The starting design was a nanobody directed at a polyhydroxyalkanoic acid system protein from Planctomycetia, of which the sequence shown may be a single domain. All structures and binding effects described here were computed, and none was measured in a laboratory.

Target: MANYYVVVPHALGQDEALARLQRFLEDIERRYAPQVSDVRGEWEQNRLEFGFVASGLSIDGAMVVEHESVEVSGPLPLIAAMFRGRIEQTIRDELARLLQ

Starting nanobody: QVQLQESGGGLVQAGGSLRLSCTTSGLAASPVAKSWFRQAPGEEREFVGAILWFLGFTDYADSVKGRFTISRDNAKNTFYLQMNSLKTEDTAVYYCAATNKGTIRPEEDYDYWGQGTQVTVSS

Backbone model:
């Protein structure tokens, strides 16, 4: 099974990084409407388990916010696997923007 | 009841350009991946390029990379193959295809196919 995995460093500390990332799913839904649906997620301390459907693809993942980094990972549908690197770079760029 | 239809094929001189179109309709209008394949006389059908519909990411066969570009128009349910710097070896019947499964490059992963359009590149 293919997976994606991204780690982005930051110098904000855990509390500030968490505050910035609280709207992560709302930003995805707004940015990619109407192609994204069934957006859901649940924060438990510093971990967000999330999911959504993007143009028929079921996307799932987890975000873990640490003191000096944020991790995002999840399964990658096989049909998207060859684009893993570009998908990971897109996630990395977006997280870096939110955490700067 | 045709769900994919190619257009834009024809005769063009080497070094020239041509743009193919593929219009999708019905329930197949939004498959996750859409691709172009081609088959030259006496050859197996080969992958040319694909687009992952949601993010617009493209992938190309090495033989066409840098010369061919795939783009899309969501409003028209149409995607395109822009072919530049054409060579005689690009002569083939070009097919568009679409799928919700598989790994994008193998033709056996594609569920929906157009009927093909002939591209002939003269020297």
């Amino acid at each position: 099974m293919a997976n994606y995995y991204v780690v982005v460093p930051h110098a904000l500390g855990q509390d500030e990084a968490l505050a910035r990332l609280q709207r992560f799913l709302e930003d995805i839904e707004r940015r990619y409407a109407p192609q994204v649906s069934d957006v859901r997620g649940e924060w438990e301390q510093n971990r967000l388990e999330f999911g959504f459907v993007a143009s028929g693809l079921s996307i799932d993942g987890a975000m873990v916010v640490e003191h000096e980094s944020v991790e995002v990972s999840g399964p990658l549908p096989l049909i998207a696997a060859m684009f893993r690197g570009r998908i990971e770079q897109t996630i990395r760029d977006e997280l870096a923007r939110l955490l700067q | 009841q045709v769900q994919l239809q190619e257009s834009g094929g024809g005769l063009v001189q080497a070094g020239g350009s041509l743009r193919l179109s593929c219009t999708t309709s019905g329930l197949a209008a939004s498959p996750v991946a859409k691709s172009w394949f081609r088959q030259a006389p006496g050859e197996e059908r080969e992958f040319v390029g694909a687009i992952l519909w949601f993010l617009g990411f493209t992938d190309y066969a090495d033989s066409v990379k840098g010369r061919f570009t795939i783009s899309r128009d969501n409003a028209k349910n149409t995607f395109y193959l822009q072919m530049n710097s054409l060579k005689t070896e690009d002569t083939a019947v070009y097919y568009c295809a679409a799928t919700n499964k598989g790994t994008i490059r193998p033709e056996e992963d594609y569920d929906y196919w157009g009927q093909g359009t002939q591209v002939t590149v003269s020297s």

Residues are numbered sequentially along each chain, not by an antibody scheme. The binder sat on a largely hydrophobic surface. Its CDR1 met the target's Leu57 and Ile79, while CDR2 stretched from the target's Tyr32 and Gln35 across to Phe83, Arg86 and Ile87. CDR3 lay along target residues 78 to 83.

The first step was Phe57→Trp in CDR2, where the phenyl ring rested against the target's Phe83, Arg86 and Ile87. Predicted binding was greatly reduced. The binder adopted a different pose, with tryptophan reaching Arg86 and Ile87 but not Phe83. The larger ring probably did not fit the original arrangement.

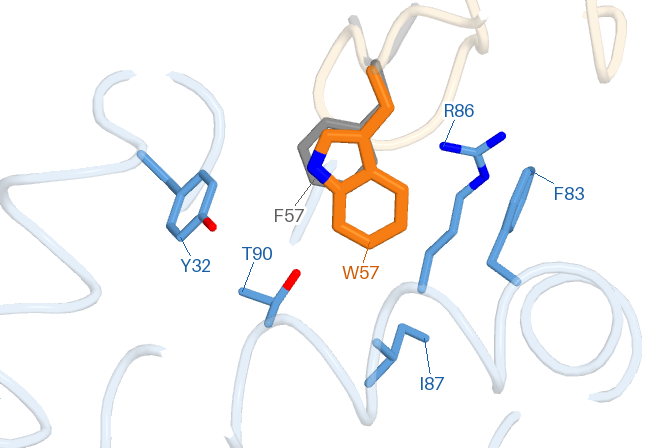
Phe57→Trp near target Phe83, Arg86 and Ile87, with the old binder overlaid on the new pose (old side chain gray, new one orange, target residues blue). The close-ups each come from a single predicted structure, whose polar contacts are dashed; the description keeps to bonds found in a majority of the models.

Phe57→Tyr added only a hydroxyl to that same ring. Computed binding fell sharply, and the binder could not be placed reliably. The site may have no room or hydrogen-bonding partner for a polar tip.

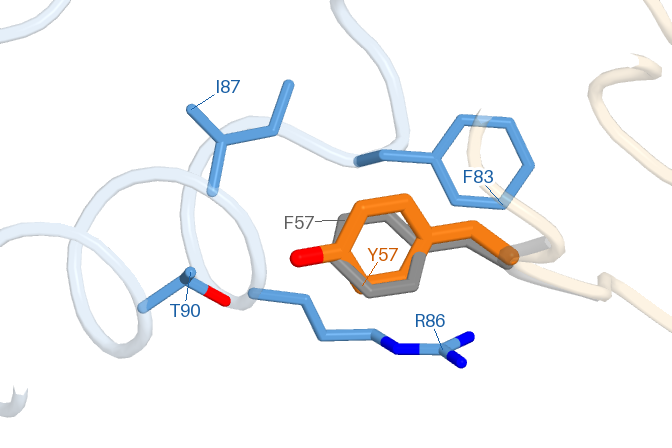
Phe57→Tyr overlaid on the earlier pose, with target Phe83, Arg86, Ile87 and Thr90.

In CDR1, Val32→Leu enlarged a side chain that touched the target's Leu57 and Ile79. The variant was predicted to bind far worse. Leucine kept those partners and added the target's Ser55, and the binder's Trp53 reached target Gln35, but its Leu52 left target Ala80. The extra bulk may have nudged the binder out of its seat, despite the new contacts.

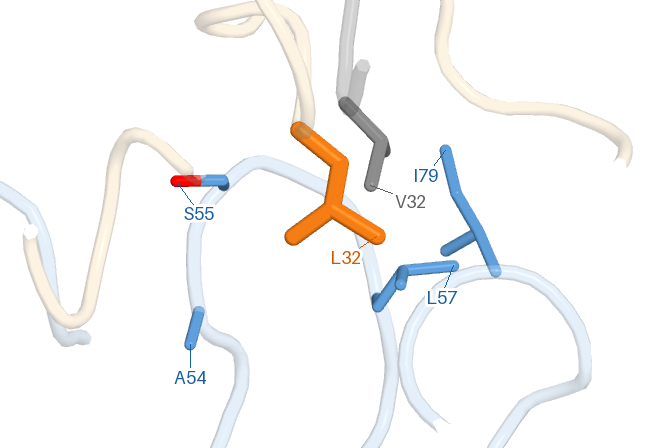
Val32→Leu beside target Ala54, Ser55, Leu57 and Ile79.

Phe57→Ala removed the ring lying against the target's Phe83, Arg86 and Ile87. The calculation strongly disfavored it and gave no dependable pose. With larger, more polar and smaller replacements all faring badly, this site appeared to need a close nonpolar fit to phenylalanine.

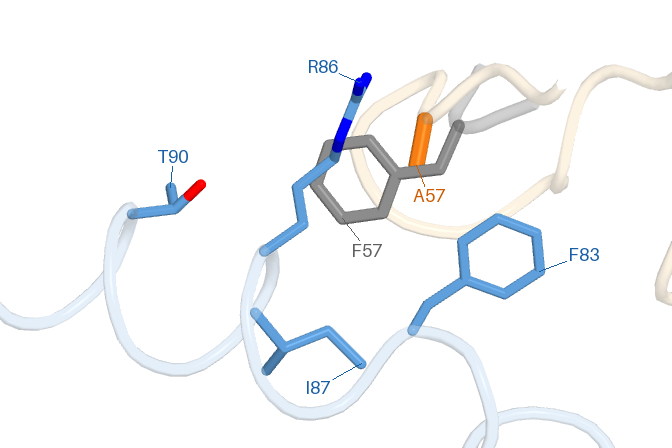
Phe57→Ala with target Phe83, Arg86, Ile87 and Thr90.

Ser30→Tyr put a large aromatic group on a CDR1 residue that only grazed the target's Ser55. It underperformed badly in silico, leaving the binding mode uncertain. So faint an original contact does not explain the loss.

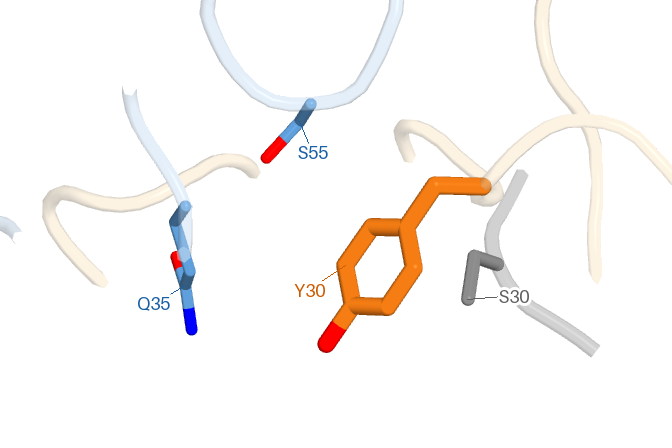
Ser30→Tyr near target Gln35 and Ser55.

The next step, Ile104→Val, trimmed one carbon from a CDR3 side chain nestled among the target's Ile79, Met82 and Phe83. Predicted binding dropped steeply, and no convincing complex emerged. Isoleucine's full length was probably needed to fill this hydrophobic patch.

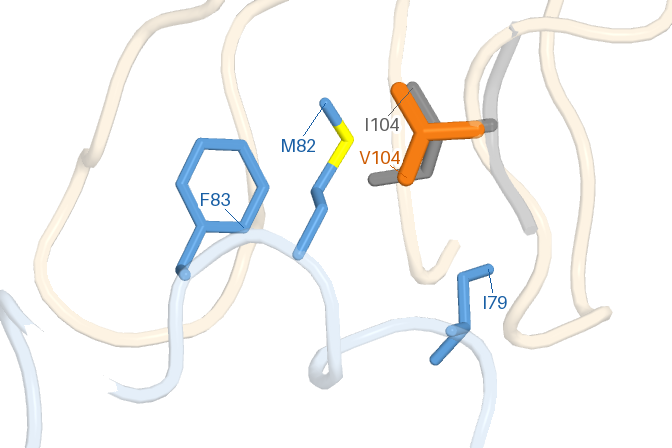
Ile104→Val overlaid on the earlier pose, with target Ile79, Met82 and Phe83.

Phe54→Gly deleted a CDR2 side chain that contacted the target's Tyr32, Gln35, Val36, Ala54 and Ser55. Computed binding went far down, with no trustworthy placement of the binder. The ring likely served as an anchor between the target's helix and strand, and glycine would leave that space empty.

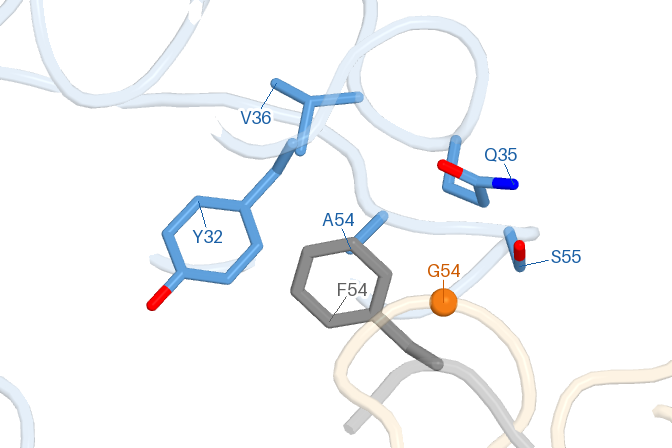
Phe54→Gly with target Tyr32, Gln35, Val36, Ala54 and Ser55.

Ala33→Leu extended a CDR1 methyl group that touched the target's Ile79. This change was predicted to bind worse. Leucine still met Ile79, but the binder's Gly102 lost its backbone hydrogen bond to that residue, Ile104 lost contact with it, and Leu52 parted from target Ala80. The longer side chain seemed to act as a wedge.

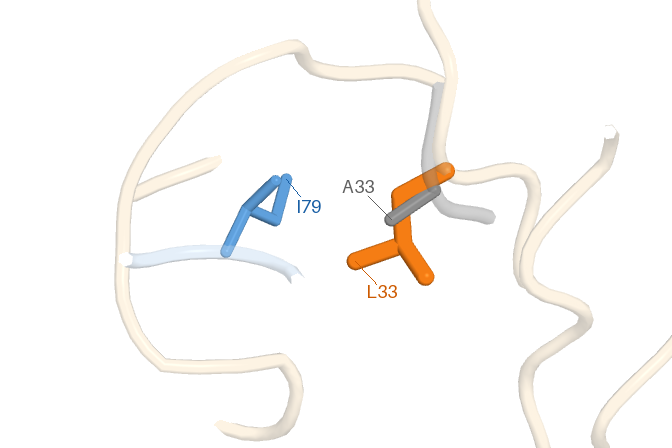
Ala33→Leu beside target Ile79.

Gly102→Tyr introduced a side chain where CDR3 formed that backbone-to-backbone hydrogen bond with the target's Ile79. The variant was heavily disfavored, and its pose was unresolved. Glycine may permit a close approach or a backbone conformation that tyrosine cannot match.

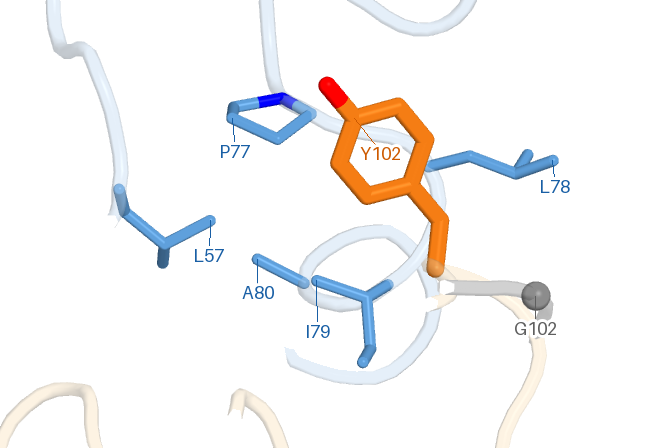
Gly102→Tyr overlaid on the earlier pose, with target Leu57, Pro77, Leu78, Ile79 and Ala80.

Val32→Ala shortened the CDR1 residue lying against the target's Leu57 and Ile79. It outperformed the starting design in silico and became the best design so far. Alanine kept Leu57 and gave up Ile79, while the binder's Trp53 gained contact with target Ser55. Together with the leucine result, this suggested a tight spot where less bulk let neighboring residues settle.

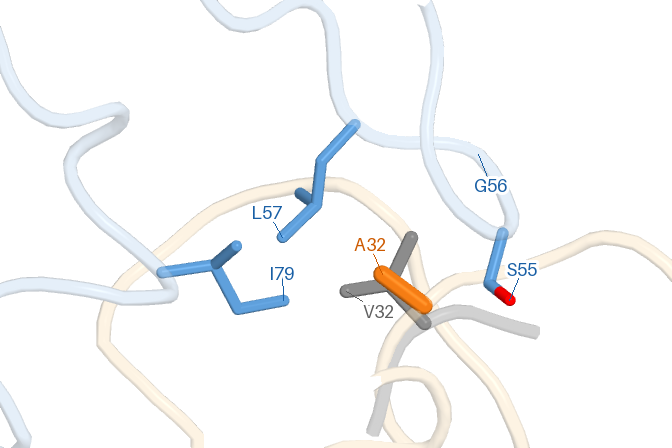
Val32→Ala with target Ser55, Gly56, Leu57 and Ile79.

On the Ala32 design, Phe54→Met replaced the ring then touching the target's Tyr32, Gln35, Val36 and Ala54 with a flexible chain. Predicted binding was reduced. Methionine kept these partners apart from Gln35. The binder's Asn100 reached target Leu57, but its Trp53 left target Ser55. A hydrophobic chain apparently substituted only in part for a flat ring.

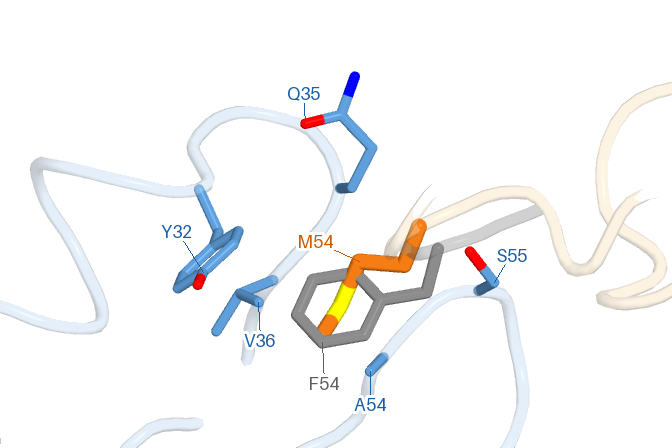
Phe54→Met among target Tyr32, Gln35, Val36, Ala54 and Ser55.

Thr58→Ile altered a CDR2 residue whose backbone was hydrogen-bonded to the target's Arg86. Computed binding went down. The bond disappeared, and isoleucine merely brushed the target's Phe83 and Arg86. The new side chain may have shifted the backbone while offering little packing in return.

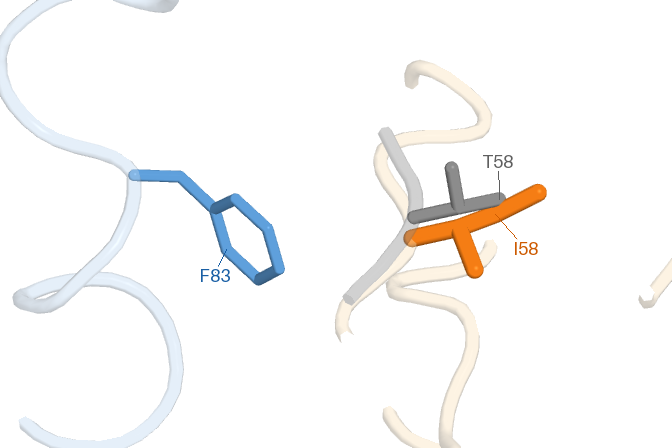
Thr58→Ile near target Phe83.

Leu55→Phe placed an aromatic ring at a CDR2 position that made only glancing contact with the target's Tyr32 and Ile87. Predicted binding improved, and the design carrying Ala32 and Phe55 became the best design so far. The ring packed against the target's Leu57 and Ile87, probably filling hydrophobic space that leucine had left open.

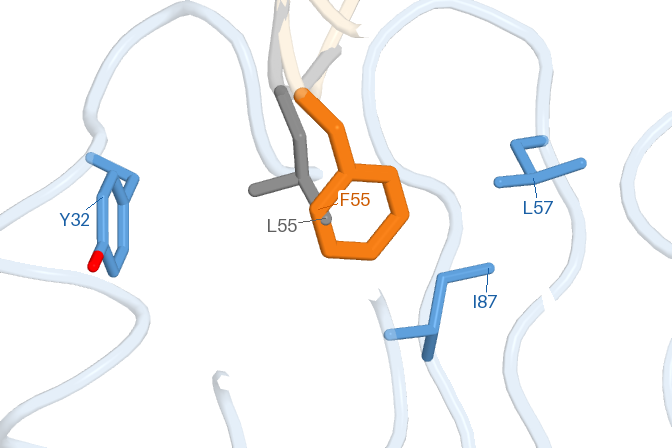
Leu55→Phe with target Tyr32, Leu57 and Ile87.

Starting from that design, Leu52→Ile moved the branch point of a CDR2 side chain resting on the target's Ala80 and Phe83. It underperformed in silico. Isoleucine retained only Phe83, and the binder's Ile104 lost target Met82. Since the two residues are the same size, shape was the likely cause.

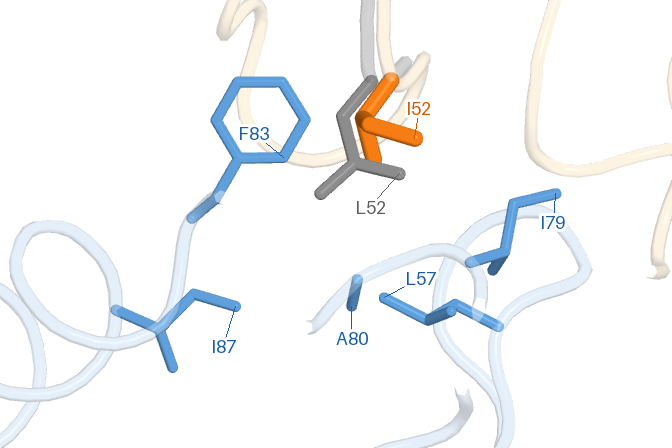
Leu52→Ile with target Leu57, Ile79, Ala80, Phe83 and Ile87.

Thr99→Asn made a CDR3 residue more polar where it lightly touched the target's Ile79. The binder was predicted to bind much worse and had no well-defined pose. That light contact hardly accounts for the effect, though threonine may have supported the loop's shape.

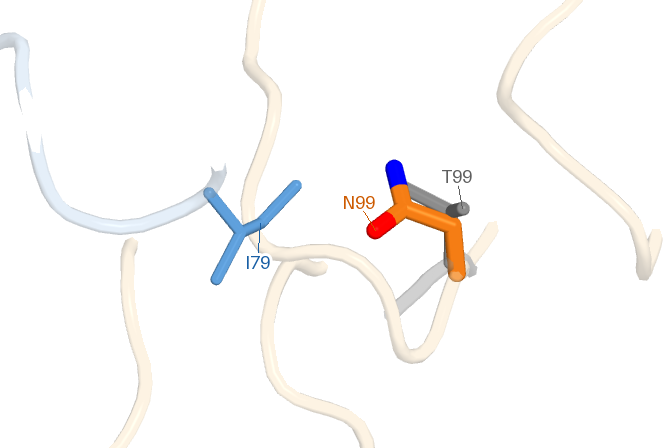
Thr99→Asn overlaid on the earlier pose, with target Ile79.

Phe54→Trp enlarged the ring set among the target's Tyr32, Gln35, Val36, Ala54 and Ser55. The calculation disfavored it by a wide margin. Tryptophan reached the target's Phe52 and lost Ser55, keeping the other partners. The contacts alone do not explain so large a drop, but alongside glycine and methionine the result suggested a pocket sized for phenylalanine.

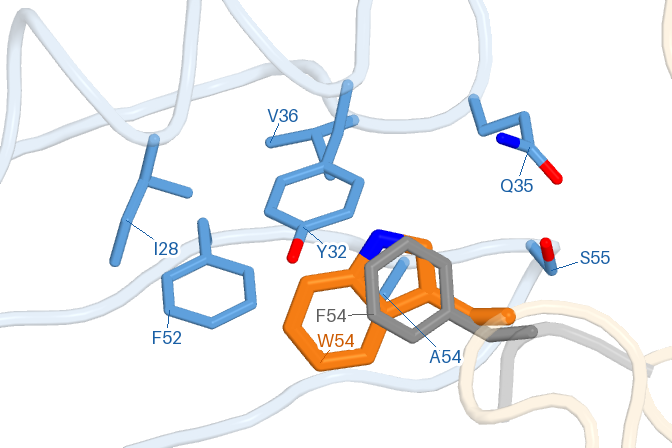
Phe54→Trp among target Ile28, Tyr32, Gln35, Val36, Phe52, Ala54 and Ser55.

Pro31→Gly loosened CDR1 at a residue that skimmed the target's Ser55. Predicted binding was essentially unchanged, so proline was kept. Glycine skimmed Ser55 too, and the binder's Ala32 picked up target Ile79 with no evident benefit. The proline ring seemed to contribute little.

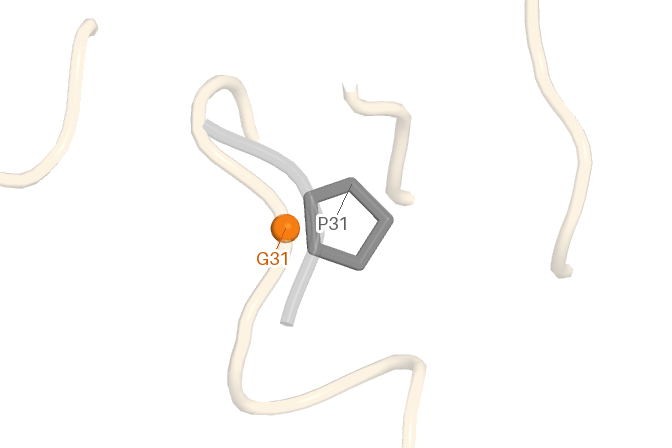
Pro31→Gly, with no target residue close enough to be drawn.

The best design overall was Val32→Ala + Leu55→Phe. It was predicted to bind far better than the starting nanobody, with a confidently modelled interface that also included a contact between framework Asn74 and target Gln35.

Final nanobody: QVQLQESGGGLVQAGGSLRLSCTTSGLAASPAAKSWFRQAPGEEREFVGAILWFFGFTDYADSVKGRFTISRDNAKNTFYLQMNSLKTEDTAVYYCAATNKGTIRPEEDYDYWGQGTQVTVSS

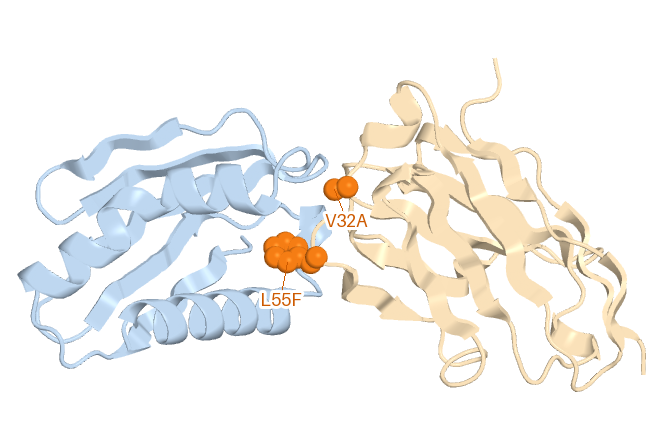
The final complex, with the target pale blue, the binder pale orange and the side chains from Val32→Ala + Leu55→Phe as orange spheres.

Against this target, the predictions favored closely fitted nonpolar side chains. CDR2 did best with three phenylalanines: Phe54 in the pocket by target Tyr32, Val36 and Ala54, Phe55 across target Leu57 and Ile87, and Phe57 against target Phe83, Arg86 and Ile87. The binder's Leu52 and Ile104 suited the patch around target Phe83, where even close relatives were disfavored. Near target Leu57 and Ile79, the calculations preferred small binder residues, namely Ala32, Ala33 and Gly102. They also favored keeping the backbone hydrogen bonds from Gly102 to target Ile79 and from Thr58 to target Arg86.

The changes to avoid, on these predictions, were added bulk at binder positions 30, 32, 33 and 102, and larger or smaller substitutes for Phe54 and Phe57. Light contact did not make a binder position safe to alter, as Ser30 and Thr99 showed. Extra bulk helped only at position 55, where an unused hydrophobic surface appeared to be within reach.